Minibinder designs against Fowlpox virus FPV230

The target is the putative ankyrin repeat protein FPV230 from Fowlpox virus.

Target sequence: MENELKLYYAVSSQNENLVIQLLNKGYNPNAINRFKYMIPLHKAVECRNVDITKHLLSNGADANVRDFLGLGVFHILSMFSSLPELKDILHNTEGTFVLCKYNYAPLEEDYEVKTLEIARMLFISKANINMTSKLGSTPLHIASKYNNKTMVKFFLERGADINILDSNNNTPLIYAVCSVIRLYLKCY

Starting binder sequence: SYDEMDLMIAIRLYYTKLRDDFIEKYGDEINEMSEEEIKEKFKKYLRENVGNEELTEELIELFEELY

Structure prediction before any mutation:
Amino acid sequence: MENELKLYYAVSSQNENLVIQLLNKGYNPNAINRFKYMIPLHKAVECRNVDITKHLLSNGADANVRDFLGLGVFHILSMFSSLPELKDILHNTEGTFVLCKYNYAPLEEDYEVKTLEIARMLFISKANINMTSKLGSTPLHIASKYNNKTMVKFFLERGADINILDSNNNTPLIYAVCSVIRLYLKCY
Amino acid sequence: SYDEMDLMIAIRLYYTKLRDDFIEKYGDEINEMSEEEIKEKFKKYLRENVGNEELTEELIELFEELY
Repeated sequence: MENELKLYYAVSSQNENLVIQLLNKGYNPNAINRFKYMIPLHKAVECRNVDITKHLLSNGADANVRDFLGLGVFHILSMFSSLPELKDILHNTEGTFVLCKYNYAPLEEDYEVKTLEIARMLFISKANINMTSKLGSTPLHIASKYNNKTMVKFFLERGADINILDSNNNTPLIYAVCSVIRLYLKCY
Repeated sequence: SYDEMDLMIAIRLYYTKLRDDFIEKYGDEINEMSEEEIKEKFKKYLRENVGNEELTEELIELFEELY
């Protein structure tokens, strides 16, 4: 229990050597900490850190752990922080805007490559591709709504259930259609 | 307009950023703080760093539910 946040902090700081050191000392990647839902695997996936994600999974990180909204790793991979509607929400809450802008920034030319590599590792590790959030949304709902074509293709190729209804009784397809209509109206 | 999915994602991103920034601000001092001291300092941090009073109280309620 000492240093219960050390593993999460090492991941958040992207310090691969410290992550390895802590895991070798027997730090539990699934340990419940004082802040609850400070989940090393989720942070590694959010940061698109391929090597740290691999180390956590190799040391028994639960690929199906949920955060406080019922979101799993594939929901996190499907989030784009660049859509206009989400951007407007984040603009009204200064700190959130900064976070989305920072996470969205295509700072690295290999961002999509890292996303797909992480997705493959998570799938091999038995992450539930059809996991539902507290709002009933699957990763495919999120990827469809925010026009994440890479993740939509990934999920469909791996047999994601296209018929799951979220809390609004919508399939993922409805969100993809609405997204296209919004883009058309915007340009028109 | 924003729907429930938009708000869910915004809350997830915003709360986790605030929490992570708070932990980074105190660094190793977190390990020496009592549970009550952490709770009070984080609530103060939220009040000082969130620009919307109603959102601040909702984030505090969320924190208290989770913690």

All structures here are computed, and each effect reflects a model's assessment of the predicted interface rather than a measurement.

Design 1. N31D+N52D+Y67F alters the starting binder, where Asn31 grazes target Arg34, Asn52 has no steady partner and Tyr67 rests against target Arg34 and Phe35. Predicted binding is about the same, so the start remains the running best. Asp31 hydrogen-bonds to the backbone of target Met1 and Glu2, Asp52 hydrogen-bonds to target His91, and Phe67 keeps the tyrosine's contacts. Repulsion between Asp31 and target Glu2 may offset the new bonds.

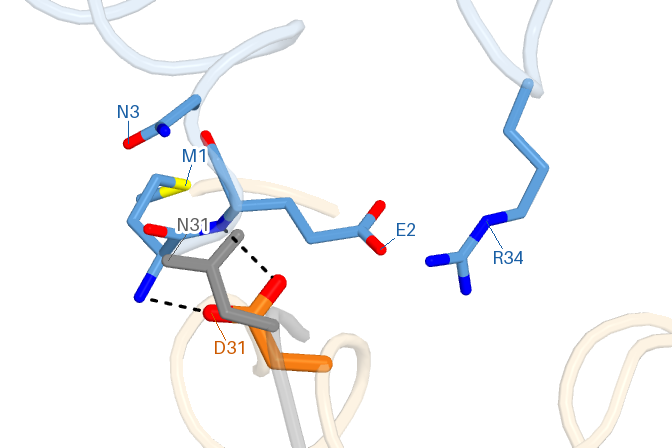
N31D near target Met1, Glu2 and Arg34, with the old side chain gray, the new one orange and target residues blue. Only one of the repeated predictions is pictured each time, with dashes for its possible hydrogen bonds; the text counts only contacts that most of the models share.

Design 2. M5V+M8E+D20I changes the binder's first helix. Met5 lies against target Ile142, Lys145 and Tyr175, and Met8 against target Leu69, Leu71, Ser133 and Leu135. Asp20 hydrogen-bonds to target Tyr8 and forms a salt bridge with target Lys43. The design is predicted to bind far more weakly and is dropped. The model cannot place it reliably, so its contacts are unknown. Shortening residue 5, putting a charge among leucines and removing Asp20's polar bonds could each contribute.

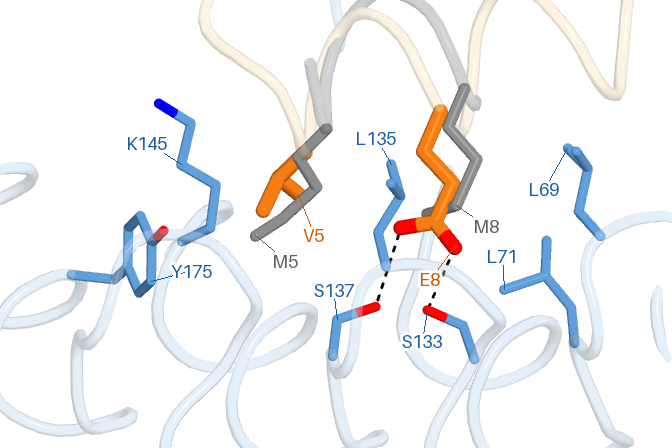
M8E and M5V with target Leu69, Leu71, Leu135, Lys145 and Tyr175.

Design 3. Y14N replaces a first-helix tyrosine that leans on target Thr93 and Thr96. With this substitution alone, the binder is predicted to bind more tightly and becomes the running best. Asn14 meets target Phe97, while binder Ile23 and Ile30 gain contact with target Tyr9 and Phe35, respectively. The smaller side chain may let this particular binder settle better against the target loop.

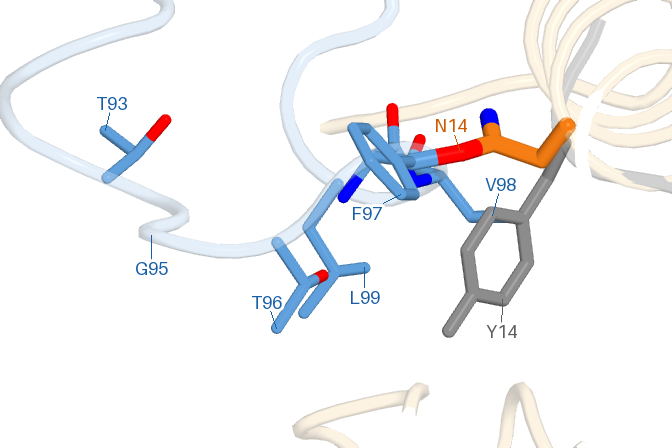
Y14N beside target Thr93, Thr96 and Phe97.

Design 4. E4P+L18Q affects two first-helix residues: Glu4 only brushes target Leu135, Ser167 and Asn168, and Leu18 has no lasting target contact. The pair is carried forward, as the design is predicted to bind more tightly. Pro4 skims target Leu135, Gln18 finds no steady partner, and binder Asp20 loses its salt bridge to target Lys43, so the contacts do not explain the gain. Proline often suits a helix's first turn, but either substitution could be responsible.

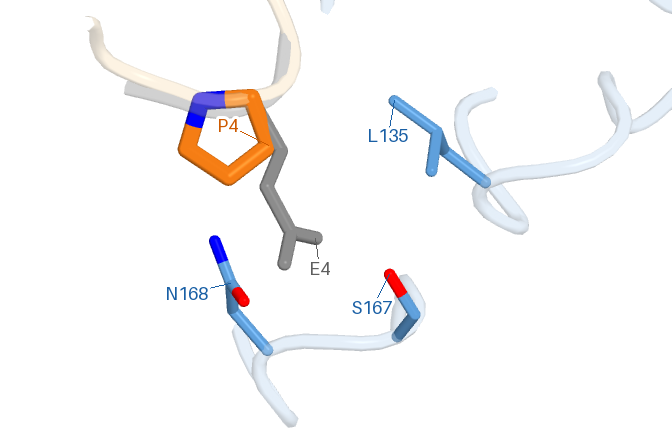
E4P near target Leu135, Ser167 and Asn168.

Design 5. R12W+L13I+E35D+L66N spans three binder helices. Arg12 forms salt bridges with target Glu46 and Asp67 beside Phe68 and Leu71, and Leu13 touches target Phe80 and Leu99. Glu35 grazes target Arg34, while Leu66 meets target Tyr37 and Phe68 and makes a backbone hydrogen bond to Lys36. Predicted to bind slightly more tightly, this becomes the running best. Trp12 hydrogen-bonds to target Asp67 and spreads across a hydrophobic patch that includes Ile76, Met79 and Phe80, which may compensate for the lost salt bridges. Ile13 keeps target Phe80, Asp35 forms a salt bridge with target Arg34, and Asn66 keeps target Tyr37. This design alone cannot apportion the gain.

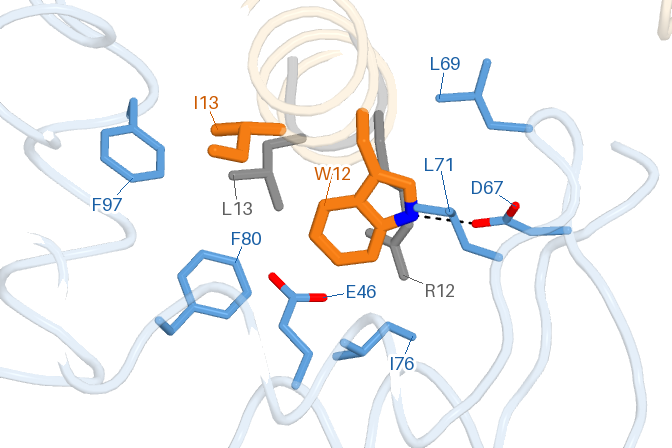
R12W and L13I with target Glu46, Asp67, Leu71, Ile76 and Phe80.

Design 6. R19Y+L55T replaces binder Arg19, which lies along target Phe35 and Met38 and hydrogen-bonds to Tyr8 and the Tyr37 backbone, and binder Leu55, which scarcely reaches target Thr93. The result is predicted to bind far more weakly, and neither substitution is kept. Tyr19 retains the nonpolar contacts but neither hydrogen bond, and Thr55 meets target Phe97. Binder Phe22 and Ile38 also lose target Phe35. Removing arginine's branched hydrogen-bonding tip is a plausible cause, although L55T may share the blame.

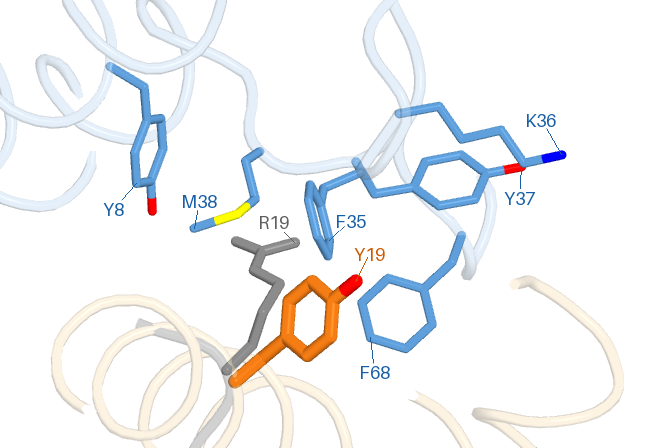
R19Y among target Tyr8, Phe35, Tyr37 and Met38.

Design 7. N66F exchanges the fourth-helix asparagine that touches target Tyr37. Predicted binding hardly changes, and Asn66 stays. Phe66 adds contact with target Phe68 and a backbone hydrogen bond to target Lys36, but neighboring binder Tyr67 loses target Arg34 and Phe35. These gains and losses may cancel.

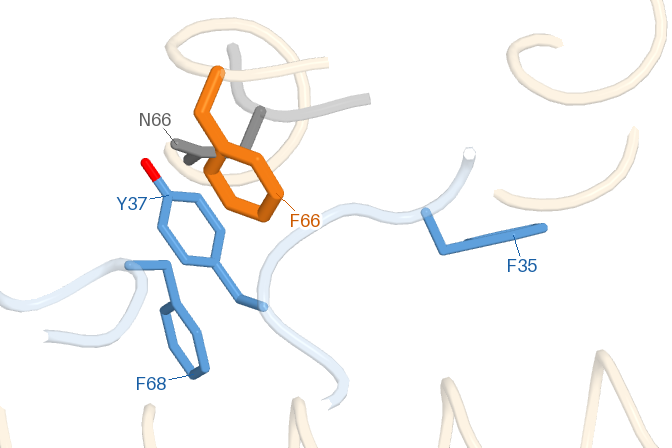
N66F with target Phe35, Tyr37 and Phe68.

Design 8. W12Y+N14Y replaces binder Trp12, seated in the hydrophobic patch and bonded to target Asp67, and binder Asn14, now only brushing target Thr96. The design is predicted to bind about as tightly as the running best, which stands. Tyr12 hydrogen-bonds to target Glu46 and keeps Leu71, Ile76, Met79 and Phe80, so it appears to do much of tryptophan's job. Tyr14 now bonds to the backbone of target Ile89 and Leu90, suggesting that asparagine's earlier advantage depends on the surrounding sequence.

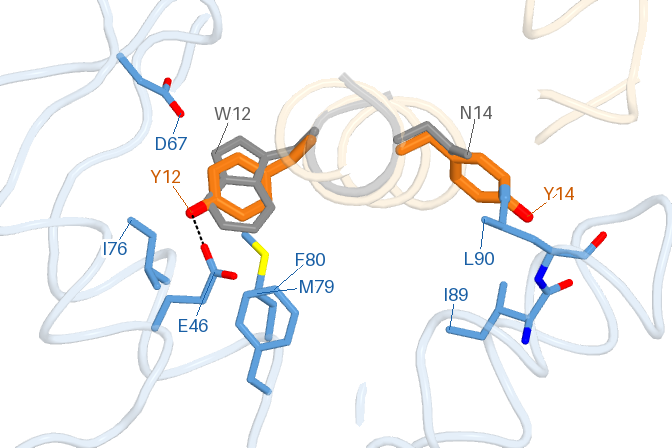
W12Y and N14Y with target Glu46, Met79, Phe80, Ile89 and Leu90.

Design 9. F22V shrinks a first-helix residue whose ring rests on target Phe35. This single substitution gives a binder predicted to bind far more weakly, so Phe22 is retained. Val22 makes no steady target contact, and binder Arg19 loses both its hydrogen bond to target Tyr8 and its contact with Phe35. Valine is probably too short to reach, and the ring may also help hold Arg19 in position.

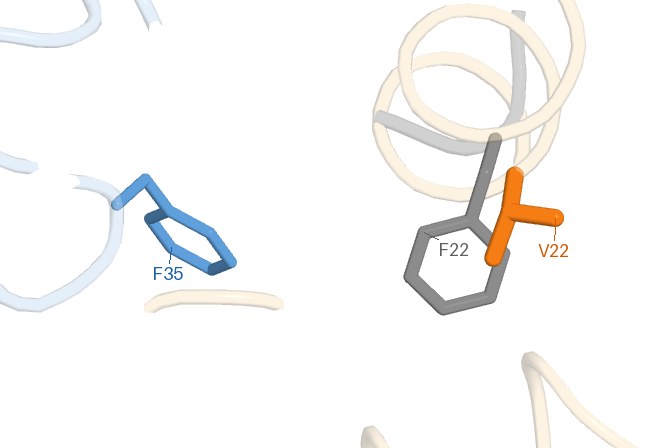
F22V beside target Phe35.

Design 10. W12Y+M33I again replaces the tryptophan bonded to target Asp67, along with binder Met33, a loop residue whose backbone hydrogen-bonds to target Arg34. Binding is predicted to be essentially unchanged, and the running best stands. Tyr12 again bonds to target Glu46 and covers much of the hydrophobic patch. Ile33 preserves the backbone bond, as expected for an interaction that does not use the side chain.

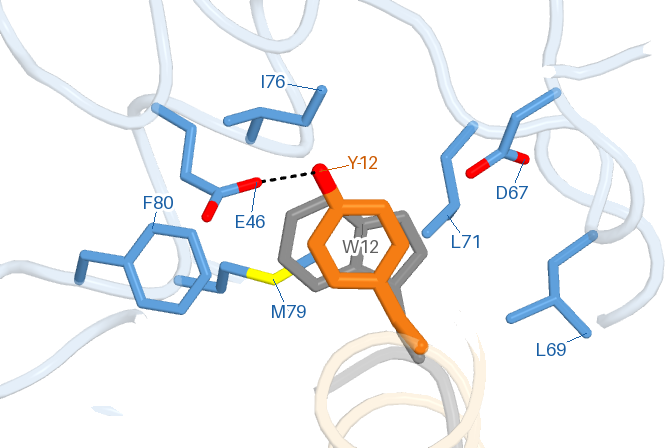
W12Y among target Glu46, Asp67, Leu71, Ile76, Met79 and Phe80.

Design 11. N66L returns the starting leucine to the binder position where asparagine touches target Tyr37. The reversion is predicted to bind more weakly and is discarded. Leu66 regains target Phe68 and the backbone bond to Lys36, but the binder shifts, and its distant Met5 loses target His141, Ile142 and Lys145. Phe66 makes the same local contacts without a penalty, so neither those contacts nor hydrophobicity explains the result; the shift may matter more.

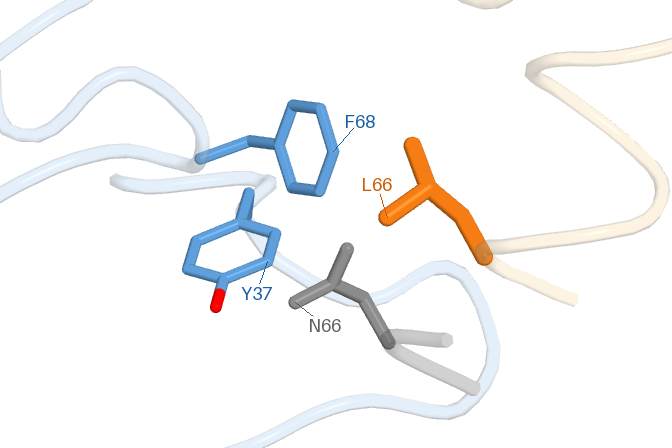
N66L beside target Tyr37 and Phe68.

Design 12. M5W+D6W+I13Y+M33E alters the first helix and a loop. Binder Met5 sits among target His141, Ile142, Lys145, Tyr146 and Tyr175, and Asp6 forms a salt bridge with target Lys145 and hydrogen bonds with Tyr146. Ile13 touches target Phe80, and Met33 has its backbone bond to target Arg34. Predicted to bind far more weakly, the design is set aside. In a shifted pose, Trp5 moves to target Leu69, Leu71 and Leu135, while binder Met8 loses the latter two. Trp6 occupies much of Met5's former site, Tyr13 meets target Leu71 and Met79, and Glu33 only grazes target Arg34. The bulky rings probably push the helix out of register, though no substitution is isolated.

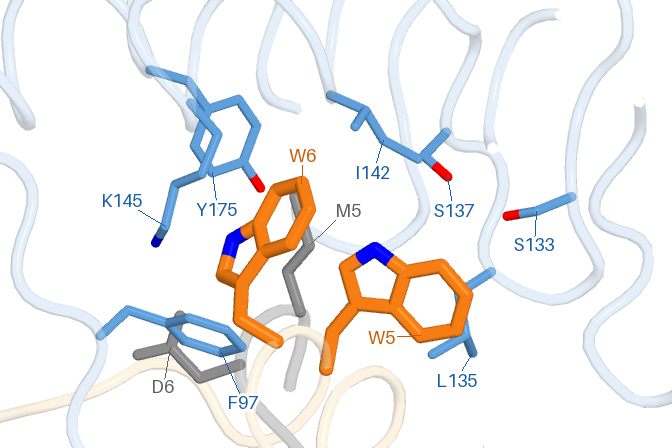
M5W and D6W with target Phe97, Leu135, Ile142, Lys145 and Tyr175.

Design 13. W12R+I13P+L62V changes binder Trp12 in the hydrophobic patch, Ile13 against target Phe80, and fourth-helix Leu62 against target Phe68. The combination is predicted to bind slightly more tightly and becomes the running best. Arg12 recovers its salt bridges to target Glu46 and Asp67, Pro13 meets target Asn103, and Val62 keeps target Phe68. Arginine cannot be assumed superior, since the opposite exchange also accompanies a slight gain in design 5. Proline usually strains the middle of a helix, and the contacts do not clearly explain the improvement.

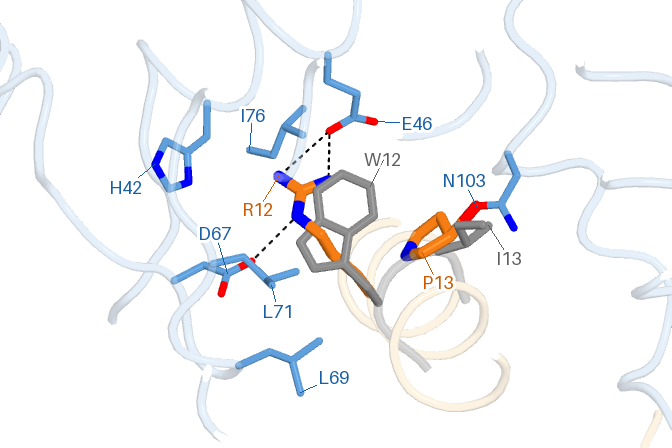
W12R and I13P with target Glu46, Asp67, Leu69, Ile76 and Asn103.

Design 14. Y2P+R12W+N31D replaces binder Tyr2, which lies on target Thr96 and Phe97, Arg12, paired with target Glu46 and Asp67, and Asn31, which brushes target Glu2 and Arg34. This design is predicted to bind more weakly and is not adopted. Pro2 keeps only target Phe97, Trp12 resumes its earlier contacts, and Asp31 sits near the like charge of target Glu2. Binder Asp28 also loses its bond to the target Met1 backbone. Repulsion without the compensating bonds of design 1 may contribute, as may losing the Tyr2 ring.

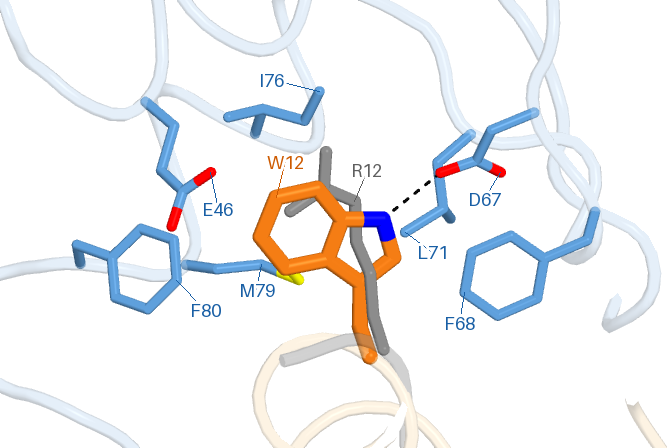
R12W among target Glu46, Asp67, Phe68, Ile76, Met79 and Phe80.

The overall best is design 13, which carries E4P+L13P+Y14N+L18Q+E35D+L62V+L66N relative to the start. It is predicted to bind far more tightly than the starting binder, with a confidently modelled interface.

Final binder sequence: SYDPMDLMIAIRPNYTKQRDDFIEKYGDEINEMSDEEIKEKFKKYLRENVGNEELTEELIEVFEENY

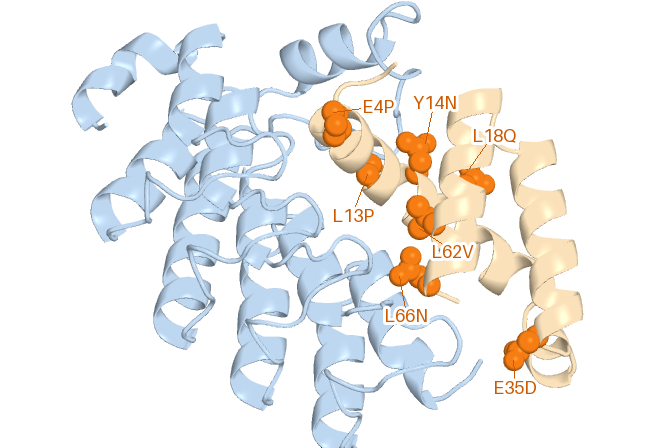
The final complex, with the target pale blue, the binder pale orange and side chains that differ from the start as orange spheres.

The predictions favor a binder whose first helix carries most of the interface. Near its beginning, they favor flexible nonpolar side chains: Met5 against target Ile142 and Tyr175, and Met8 among target Leu69, Leu71 and Leu135. An acidic Asp6 complements target Lys145 and Tyr146. Support for these three comes from combined substitutions. Binder position 12 accepts arginine, tryptophan or tyrosine, each offering a hydrogen-bond donor to target Glu46 or Asp67 and nonpolar surface to the adjoining patch. Farther along, the clearest single-substitution evidence supports a large side chain, Phe22, against target Phe35, while Arg19 probably supplies important hydrogen bonds nearby. Asn14 helps in at least one sequence, and binder position 66 fares better with asparagine or phenylalanine than with leucine.

The predictions argue against shrinking binder Phe22. Less certainly, they disfavor removing the polar bonds of Arg19 or Asp20, placing a charge at position 8, crowding positions 5 and 6 with large rings, or leaving an uncompensated acid beside target Glu2.